Biochemist: The target is a bacterial four helix bundle protein, with this sequence: MSKIINHQDLEVYQLAFVNAMEIFNLSNNFPRSELYSLTDQIRRSSRSVCANLAEAFRKRRYRKAFIAKLSDAESEAAETQVWLDFAFNCNYIDENTKDYLHLQYNFIIGKLVNMINNSDKWSL

The starting binder is a nanobody, numbered sequentially along its chain: EVKLVESGGGLVQPGGSLRLSCAASGGSVSDYPNGWYRQTPGKQRDLVADINILGITNYGDSVKGRFTISRDNTKNTVYLQMNSLKPEDTAVYYCARRKKLTPRRPGSIKPYWGQGTQVTVSS

A model of the two together, with the target as the first chain:
């Protein structure tokens, strides 16, 4: 069933969740010295994509609020890409991993932009 | 241990269609992210289409709306349906499968590549 009843039914939410879990697994191997810095930041930003999507979905009857929360999710996705760049340049992850996750976050951003551009179709 | 074999390439006129197949031996297609990439001489492989373990599909901008990635778990095969082909679609097409990170092996999402199949779009 492709019916959208809750935020978990959104394709972009499912994609963001799977990739946030990839980030969790990836960051388990980051140095302990990063626990309250890079590790904390990348986990926060990747999880915030999902949280902002849930908020956006619940606010969809208010178009401006819906767009604002989707834009917040987009910003958190871009922030996650920044942390991936640092993780790569600090030699915590290899180039294949950085490139693949960058691509996944580009997909997430594209889906968010599409929802923003079609915000009238989500209004209640 | 995973072996990917592409087929279905060939010569086609502009506006034509082809369906590429990627048959896998080892590991179910539904357990891994799969994708199609293409490469022209002197360039790096570019994403064409991606399908994740949940079945969510994503496409490169130049093929969106014209190409469709799909999978068949019973045949352990990934497909790329290519419609409205253009000369700029001429390339070697590779299927790829990527490992999923686990707590034991968090360091790399290493791709497995097929040998590639040539697609030529020419009048």
């Amino acid at each position: 069933m492709s019916k959208i009843i809750n935020h978990q039914d959104l394709e972009v939410y499912q994609l963001a969740f799977v990739n946030a879990m990839e980030i969790f697994n990836l960051s388990n191997n980051f140095p302990r010295s990063e626990l309250y810095s890079l590790t904390d930041q990348i986990r926060r930003s990747s999880r915030s994509v999902c949280a902002n999507l849930a908020e956006a979905f619940r606010k969809r009857r208010y178009r401006k609020a819906f767009i604002a929360k989707l834009s917040d999710a987009e910003s958190e996705a871009a922030e996650t890409q920044v942390w991936l760049d640092f993780a790569f340049n600090c030699n915590y992850i290899d180039e294949n991993t950085k490139d693949y996750l960058h691509l996944q976050y580009n997909f997430i951003i594209g889906k968010l932009v599409n929802m923003i551009n079609n915000s009238d179709k989500w209004s209640l | 241990e995973v072996k990917l074999v592409e087929s279905g390439g060939g010569l086609v006129q502009p506006g034509g269609s082809l369906r590429l197949s990627c048959a896998a031996s080892g590991g179910s297609v539904s357990d891994y992210p799969n994708g199609w990439y293409r490469q022209t001489p002197g360039k790096q492989r570019d994403l064409v289409a991606d399908i994740n373990i949940l079945g969510i599909t994503n496409y490169g901008d130049s093929v969106k709306g014209r190409f469709t990635i799909s999978r068949d778990n019973t045949k352990n095969t990934v497909y790329l349906q290519m419609n409205s082909l253009k000369p700029e679609d001429t390339a070697v097409y590779y299927c790829a499968r990527r490992k999923k990170l686990t707590p034991r092996r968090p360091g790399s999402i290493k791709p497995y590549w097929g040998q590639g199949t040539q697609v030529t779009v020419s009048s």

Structural biologist: The structures and binding effects here are all computed, and only experiments could confirm them.

Biochemist: Could the binder swap P33F give a tighter predicted hold on the target?

Structural biologist: Yes, the predicted hold is far tighter. In CDR1, proline only grazes target Y100, whereas phenylalanine rests against target V18 and E22. Binder R98 gains a salt bridge to target E22 and a hydrogen bond to target Y100, and the backbone of binder L101 also bonds to that glutamate. CDR2 gives up some contacts, including a hydrogen bond to target K111, but the ring probably compensates by filling a gap and helping seat CDR3. This becomes the working design.

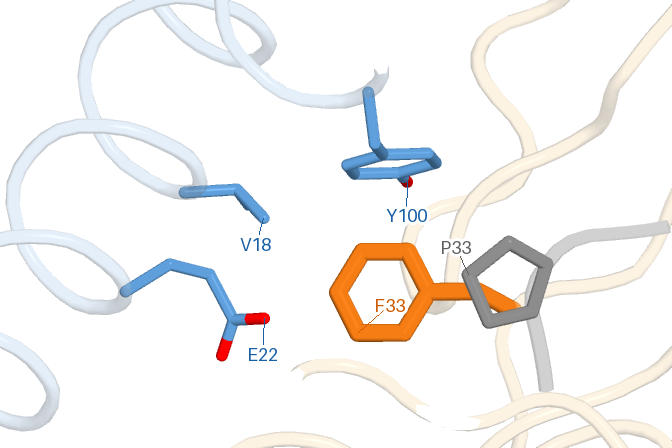
P33F near target V18, E22 and Y100, with the old side chain gray, the new one orange and target residues blue. The close-ups each come from a single predicted structure, whose polar contacts are dashed; the text counts only contacts that most of the models share.

Biochemist: Does I109S make it a weaker binder in the predictions?

Structural biologist: Yes, it is predicted to be much weaker. This CDR3 isoleucine nestles against target T97, Y100 and L101, while its backbone hydrogen-bonds to target N96 and T97. Serine hardly reaches T97. Despite new contacts elsewhere, binder R98 also loses its salt bridge and hydrogen bond. A small polar side chain seems unable to anchor the loop on this largely hydrophobic patch.

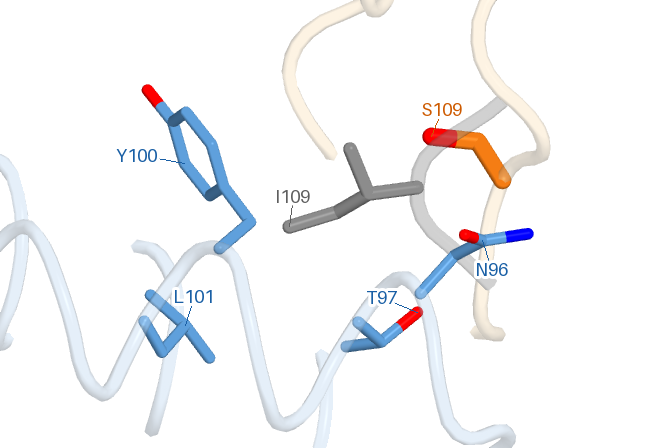
I109S with target N96, T97, Y100 and L101.

Biochemist: What's the computed binding verdict on N58L?

Structural biologist: Unfavorable: far weaker predicted binding. Leucine keeps this CDR2 position's contact with target F107 and adds target L15, but binder D50 loses its hydrogen bond to target Q104. That polar link may be worth more than the added hydrophobic contact.

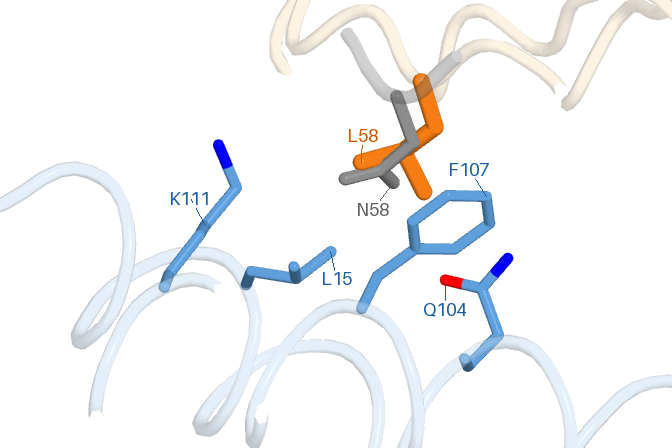
N58L with target L15, Q104, F107 and K111.

Biochemist: Can you tell me whether P106T improves the modelled affinity?

Structural biologist: No, modelled affinity is about steady. The CDR3 proline leans on target N29, which threonine only brushes, so that contact appears to contribute little. The working design keeps proline.

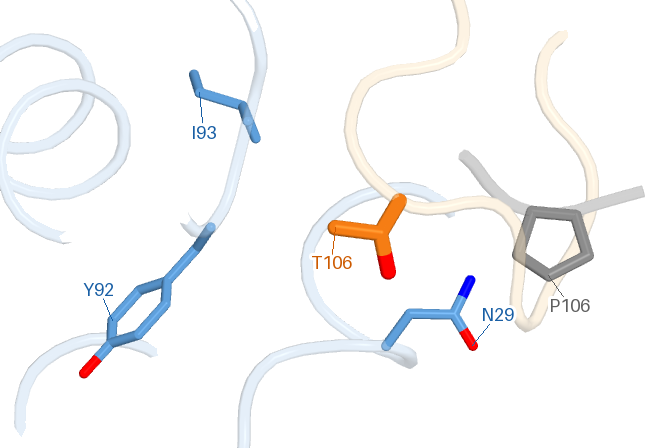
P106T, with the old binder overlaid on the new pose, beside target N29, Y92 and I93.

Biochemist: What is the expected binding outcome of I56V?

Structural biologist: Improved binding is expected. In CDR2, isoleucine touches target E11 and Q14. Valine, one carbon smaller, keeps only Q14, but the backbone of neighbouring binder T57 gains a hydrogen bond to target K111. The smaller side chain may let this stretch settle more comfortably. The swap joins the working design.

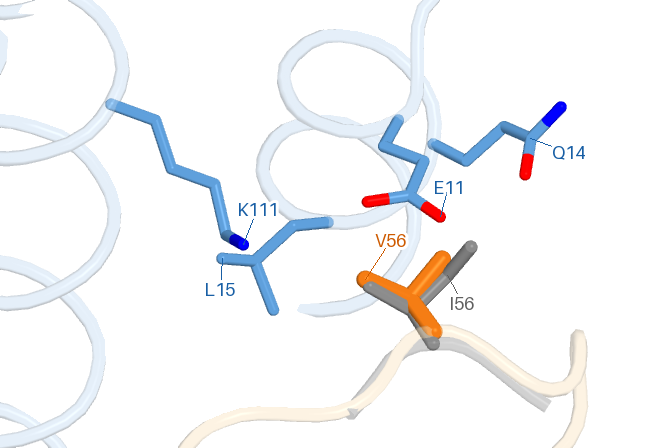
I56V with target E11, Q14, L15 and K111.

Biochemist: Could R105S together with P111L tighten the predicted hold?

Structural biologist: Yes, a tighter hold is predicted. Neither original CDR3 residue has a lasting target contact. Now the backbone of binder S105 hydrogen-bonds to target N29, and binder L111 skims target Y100. Packing is lost between binder L101 and target N25, and between binder P106 and target N29. The loop may be adjusting its fit, though this trial cannot separate the two swaps. Both are carried forward.

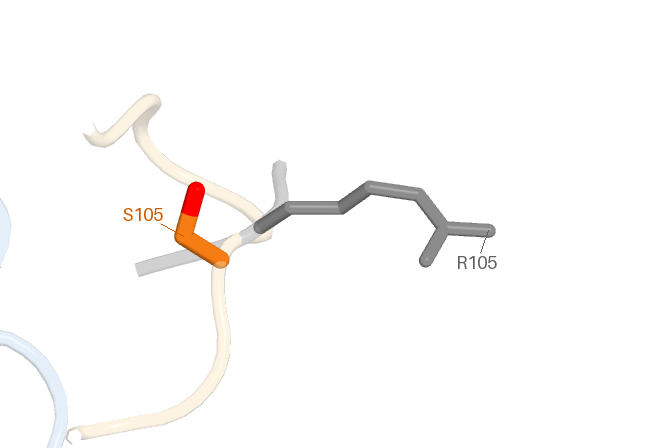
R105S, with no target residue near enough to draw.

Biochemist: Does pairing N52R with L54G weaken the modelled binding?

Structural biologist: Yes, modelled binding is far weaker. In the working design's CDR2, N52 lightly touches target L15 and V18, and L54 lies against target Q14 and V18. The variant cannot be placed reliably, so its contacts are unknown. Arginine might crowd the site, or glycine might remove useful packing and loosen the loop, but neither can be singled out.

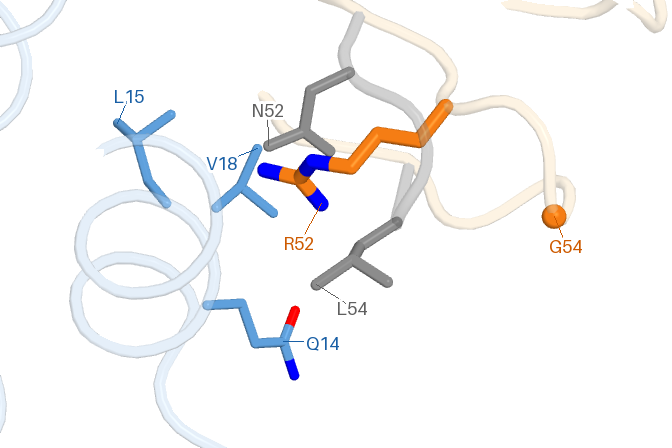
N52R and L54G with target Q14, L15 and V18.

Biochemist: What's the predicted verdict on S108A?

Structural biologist: Indifferent: no real change in predicted binding. Either residue at this CDR3 position makes only glancing contact with target L26, D94 and T97, suggesting that the hydroxyl is dispensable. Serine stays.

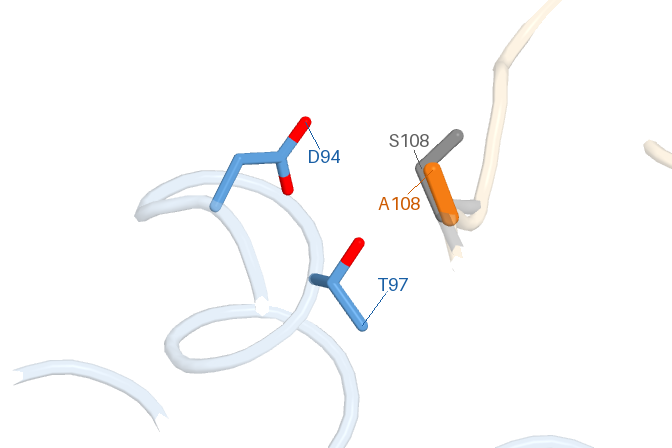
S108A with target D94 and T97.

Biochemist: Can you say whether F33L improves the computed affinity?

Structural biologist: No, computed affinity drops. Leucine loses the ring's packing against target V18 and E22 and merely grazes target Y100. Being hydrophobic is apparently not enough here, and the reach and flat face of phenylalanine probably matter.

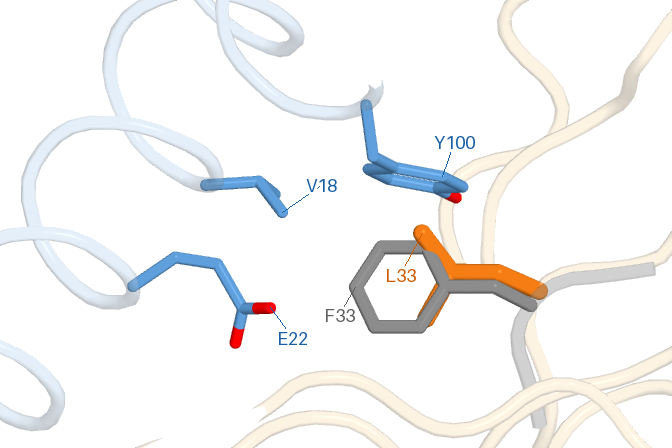
F33L with target V18, E22 and Y100.

Biochemist: What binding outcome is expected from F33Y?

Structural biologist: Diminished binding is expected. Tyrosine still lies against target E22 but loses target V18. Its hydroxyl needs room and a polar partner, which may shift the ring away from the valine. The working design keeps phenylalanine.

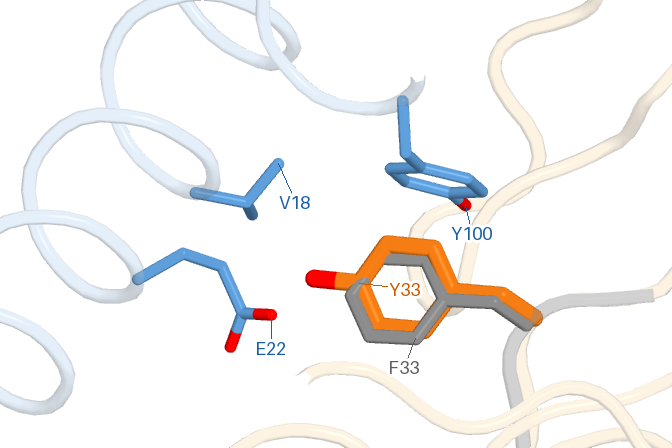
F33Y with target V18, E22 and Y100.

Biochemist: Could L54I give the binder a tighter modelled hold?

Structural biologist: No, the modelled hold stays similar. Both isomers sit against target Q14 and V18, so this surface seems to accept either branching pattern. Leucine is retained.

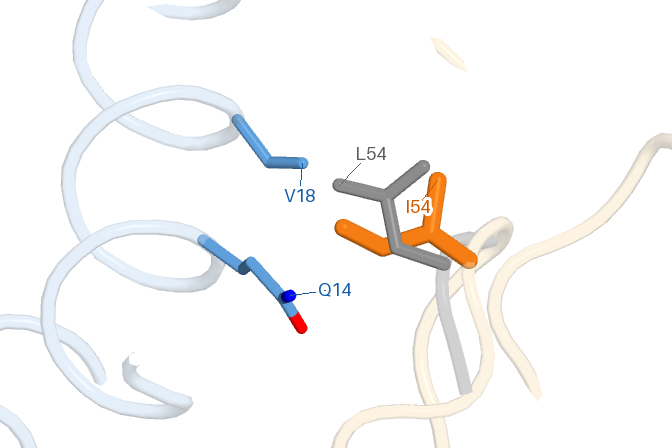
L54I with target Q14 and V18.

Biochemist: Do L54V and S105N together make a weaker binder in the predictions?

Structural biologist: No, predicted binding is essentially unchanged. Valine keeps target V18 but loses target Q14. Binder position 105 loses its backbone hydrogen bond to target N29, while binder P106 comes back against that residue. These changes may offset each other or may each be minor. Neither swap is kept.

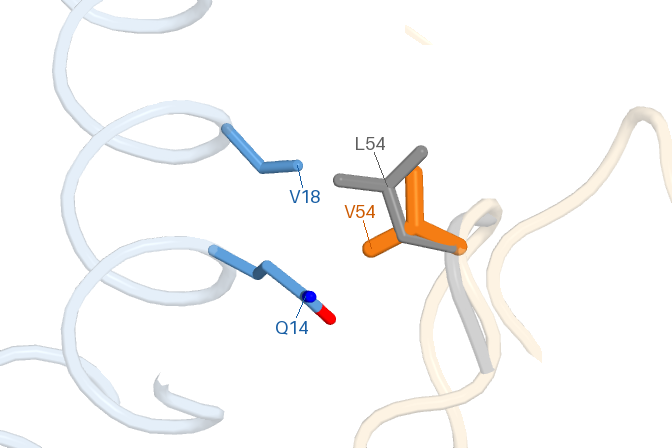
L54V with target Q14 and V18.

Biochemist: What's the computed verdict on K100R?

Structural biologist: Indifferent: computed binding is about the same. Lysine and arginine at this CDR3 position both sit at the fringe of target E22. The positive charge is preserved and no salt bridge appears, which may explain the tie. Lysine stays.

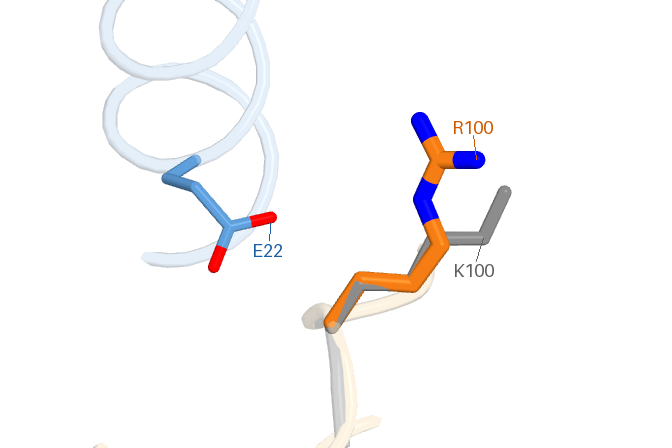
K100R with target E22.

Biochemist: Can you tell me whether D50T improves the predicted affinity?

Structural biologist: No, predicted affinity drops sharply. The CDR2 aspartate hydrogen-bonds to target Q104, whereas threonine loses that bond and just brushes target F107. Binder R98 also loses its hydrogen bond to target Y100. Threonine probably lacks the carboxylate's reach and geometry for accepting a bond from the glutamine. The N58L trial loses the same Q104 bond, which supports its importance.

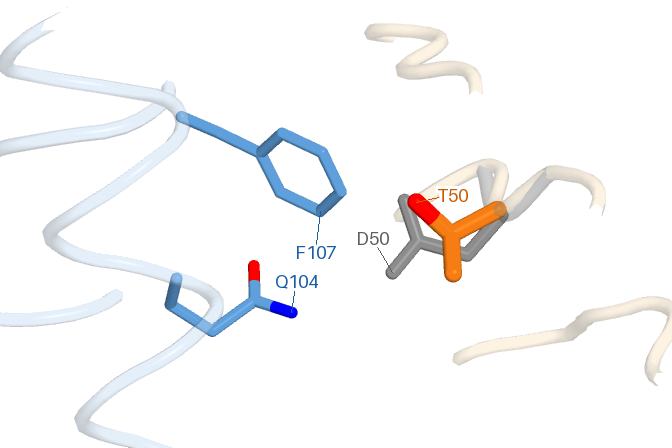
D50T with target Q104 and F107.

Biochemist: What is the expected binding outcome of I109Y?

Structural biologist: Greatly diminished binding is expected. Tyrosine keeps isoleucine's backbone bond to target T97 and its packing against target T97, Y100 and L101. It even adds a hydrogen bond to target E22, while binder L101 gains packing against target N25. The contacts don't explain the drop. Since serine also fares badly, the site may need something close to isoleucine's size and shape.

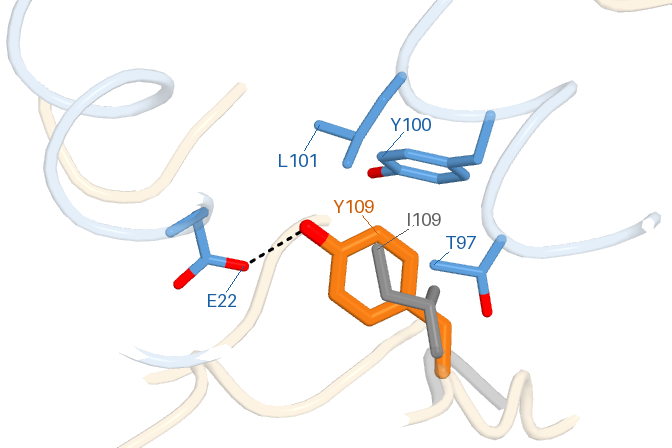
I109Y with target E22, T97, Y100 and L101.

Biochemist: Which design comes out best overall?

Structural biologist: The working design with P33F, I56V, R105S and P111L. It is predicted to bind far better than the start, with a confidently modelled interface. Its sequence is: EVKLVESGGGLVQPGGSLRLSCAASGGSVSDYFNGWYRQTPGKQRDLVADINILGVTNYGDSVKGRFTISRDNTKNTVYLQMNSLKPEDTAVYYCARRKKLTPRSPGSIKLYWGQGTQVTVSS

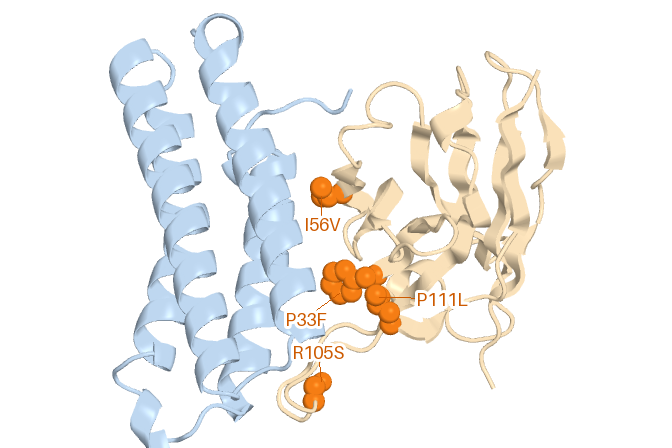
The whole final complex, with the target pale blue, the binder pale orange and side chains that differ from the start as orange spheres.

Biochemist: So what does this target want from a binder?

Structural biologist: The predictions favor two well-fitted hydrophobic anchors and a polar one. Binder position 33 does best with phenylalanine against target V18 and E22. Position 109 does best with isoleucine against target T97, Y100 and L101, and position 50 with aspartate bonded to target Q104.

Around them, binder R98 links target E22 and Y100, binder L101 covers target E22 and L26, and framework L47 meets target L103 and F107, although no trial varies those three. Backbone hydrogen bonds from binder positions 57, 101, 105 and 109 complete the fit. The predictions also favor valine over isoleucine at 56, and S105 with L111 as a pair. They tolerate branched hydrophobic residues at 54 and the modest swaps tried at 100, 106 and 108.

They argue against proline, leucine or tyrosine at 33, serine or tyrosine at 109, and N52R combined with L54G. They also disfavor D50T and N58L, both of which cost the hydrogen bond to target Q104.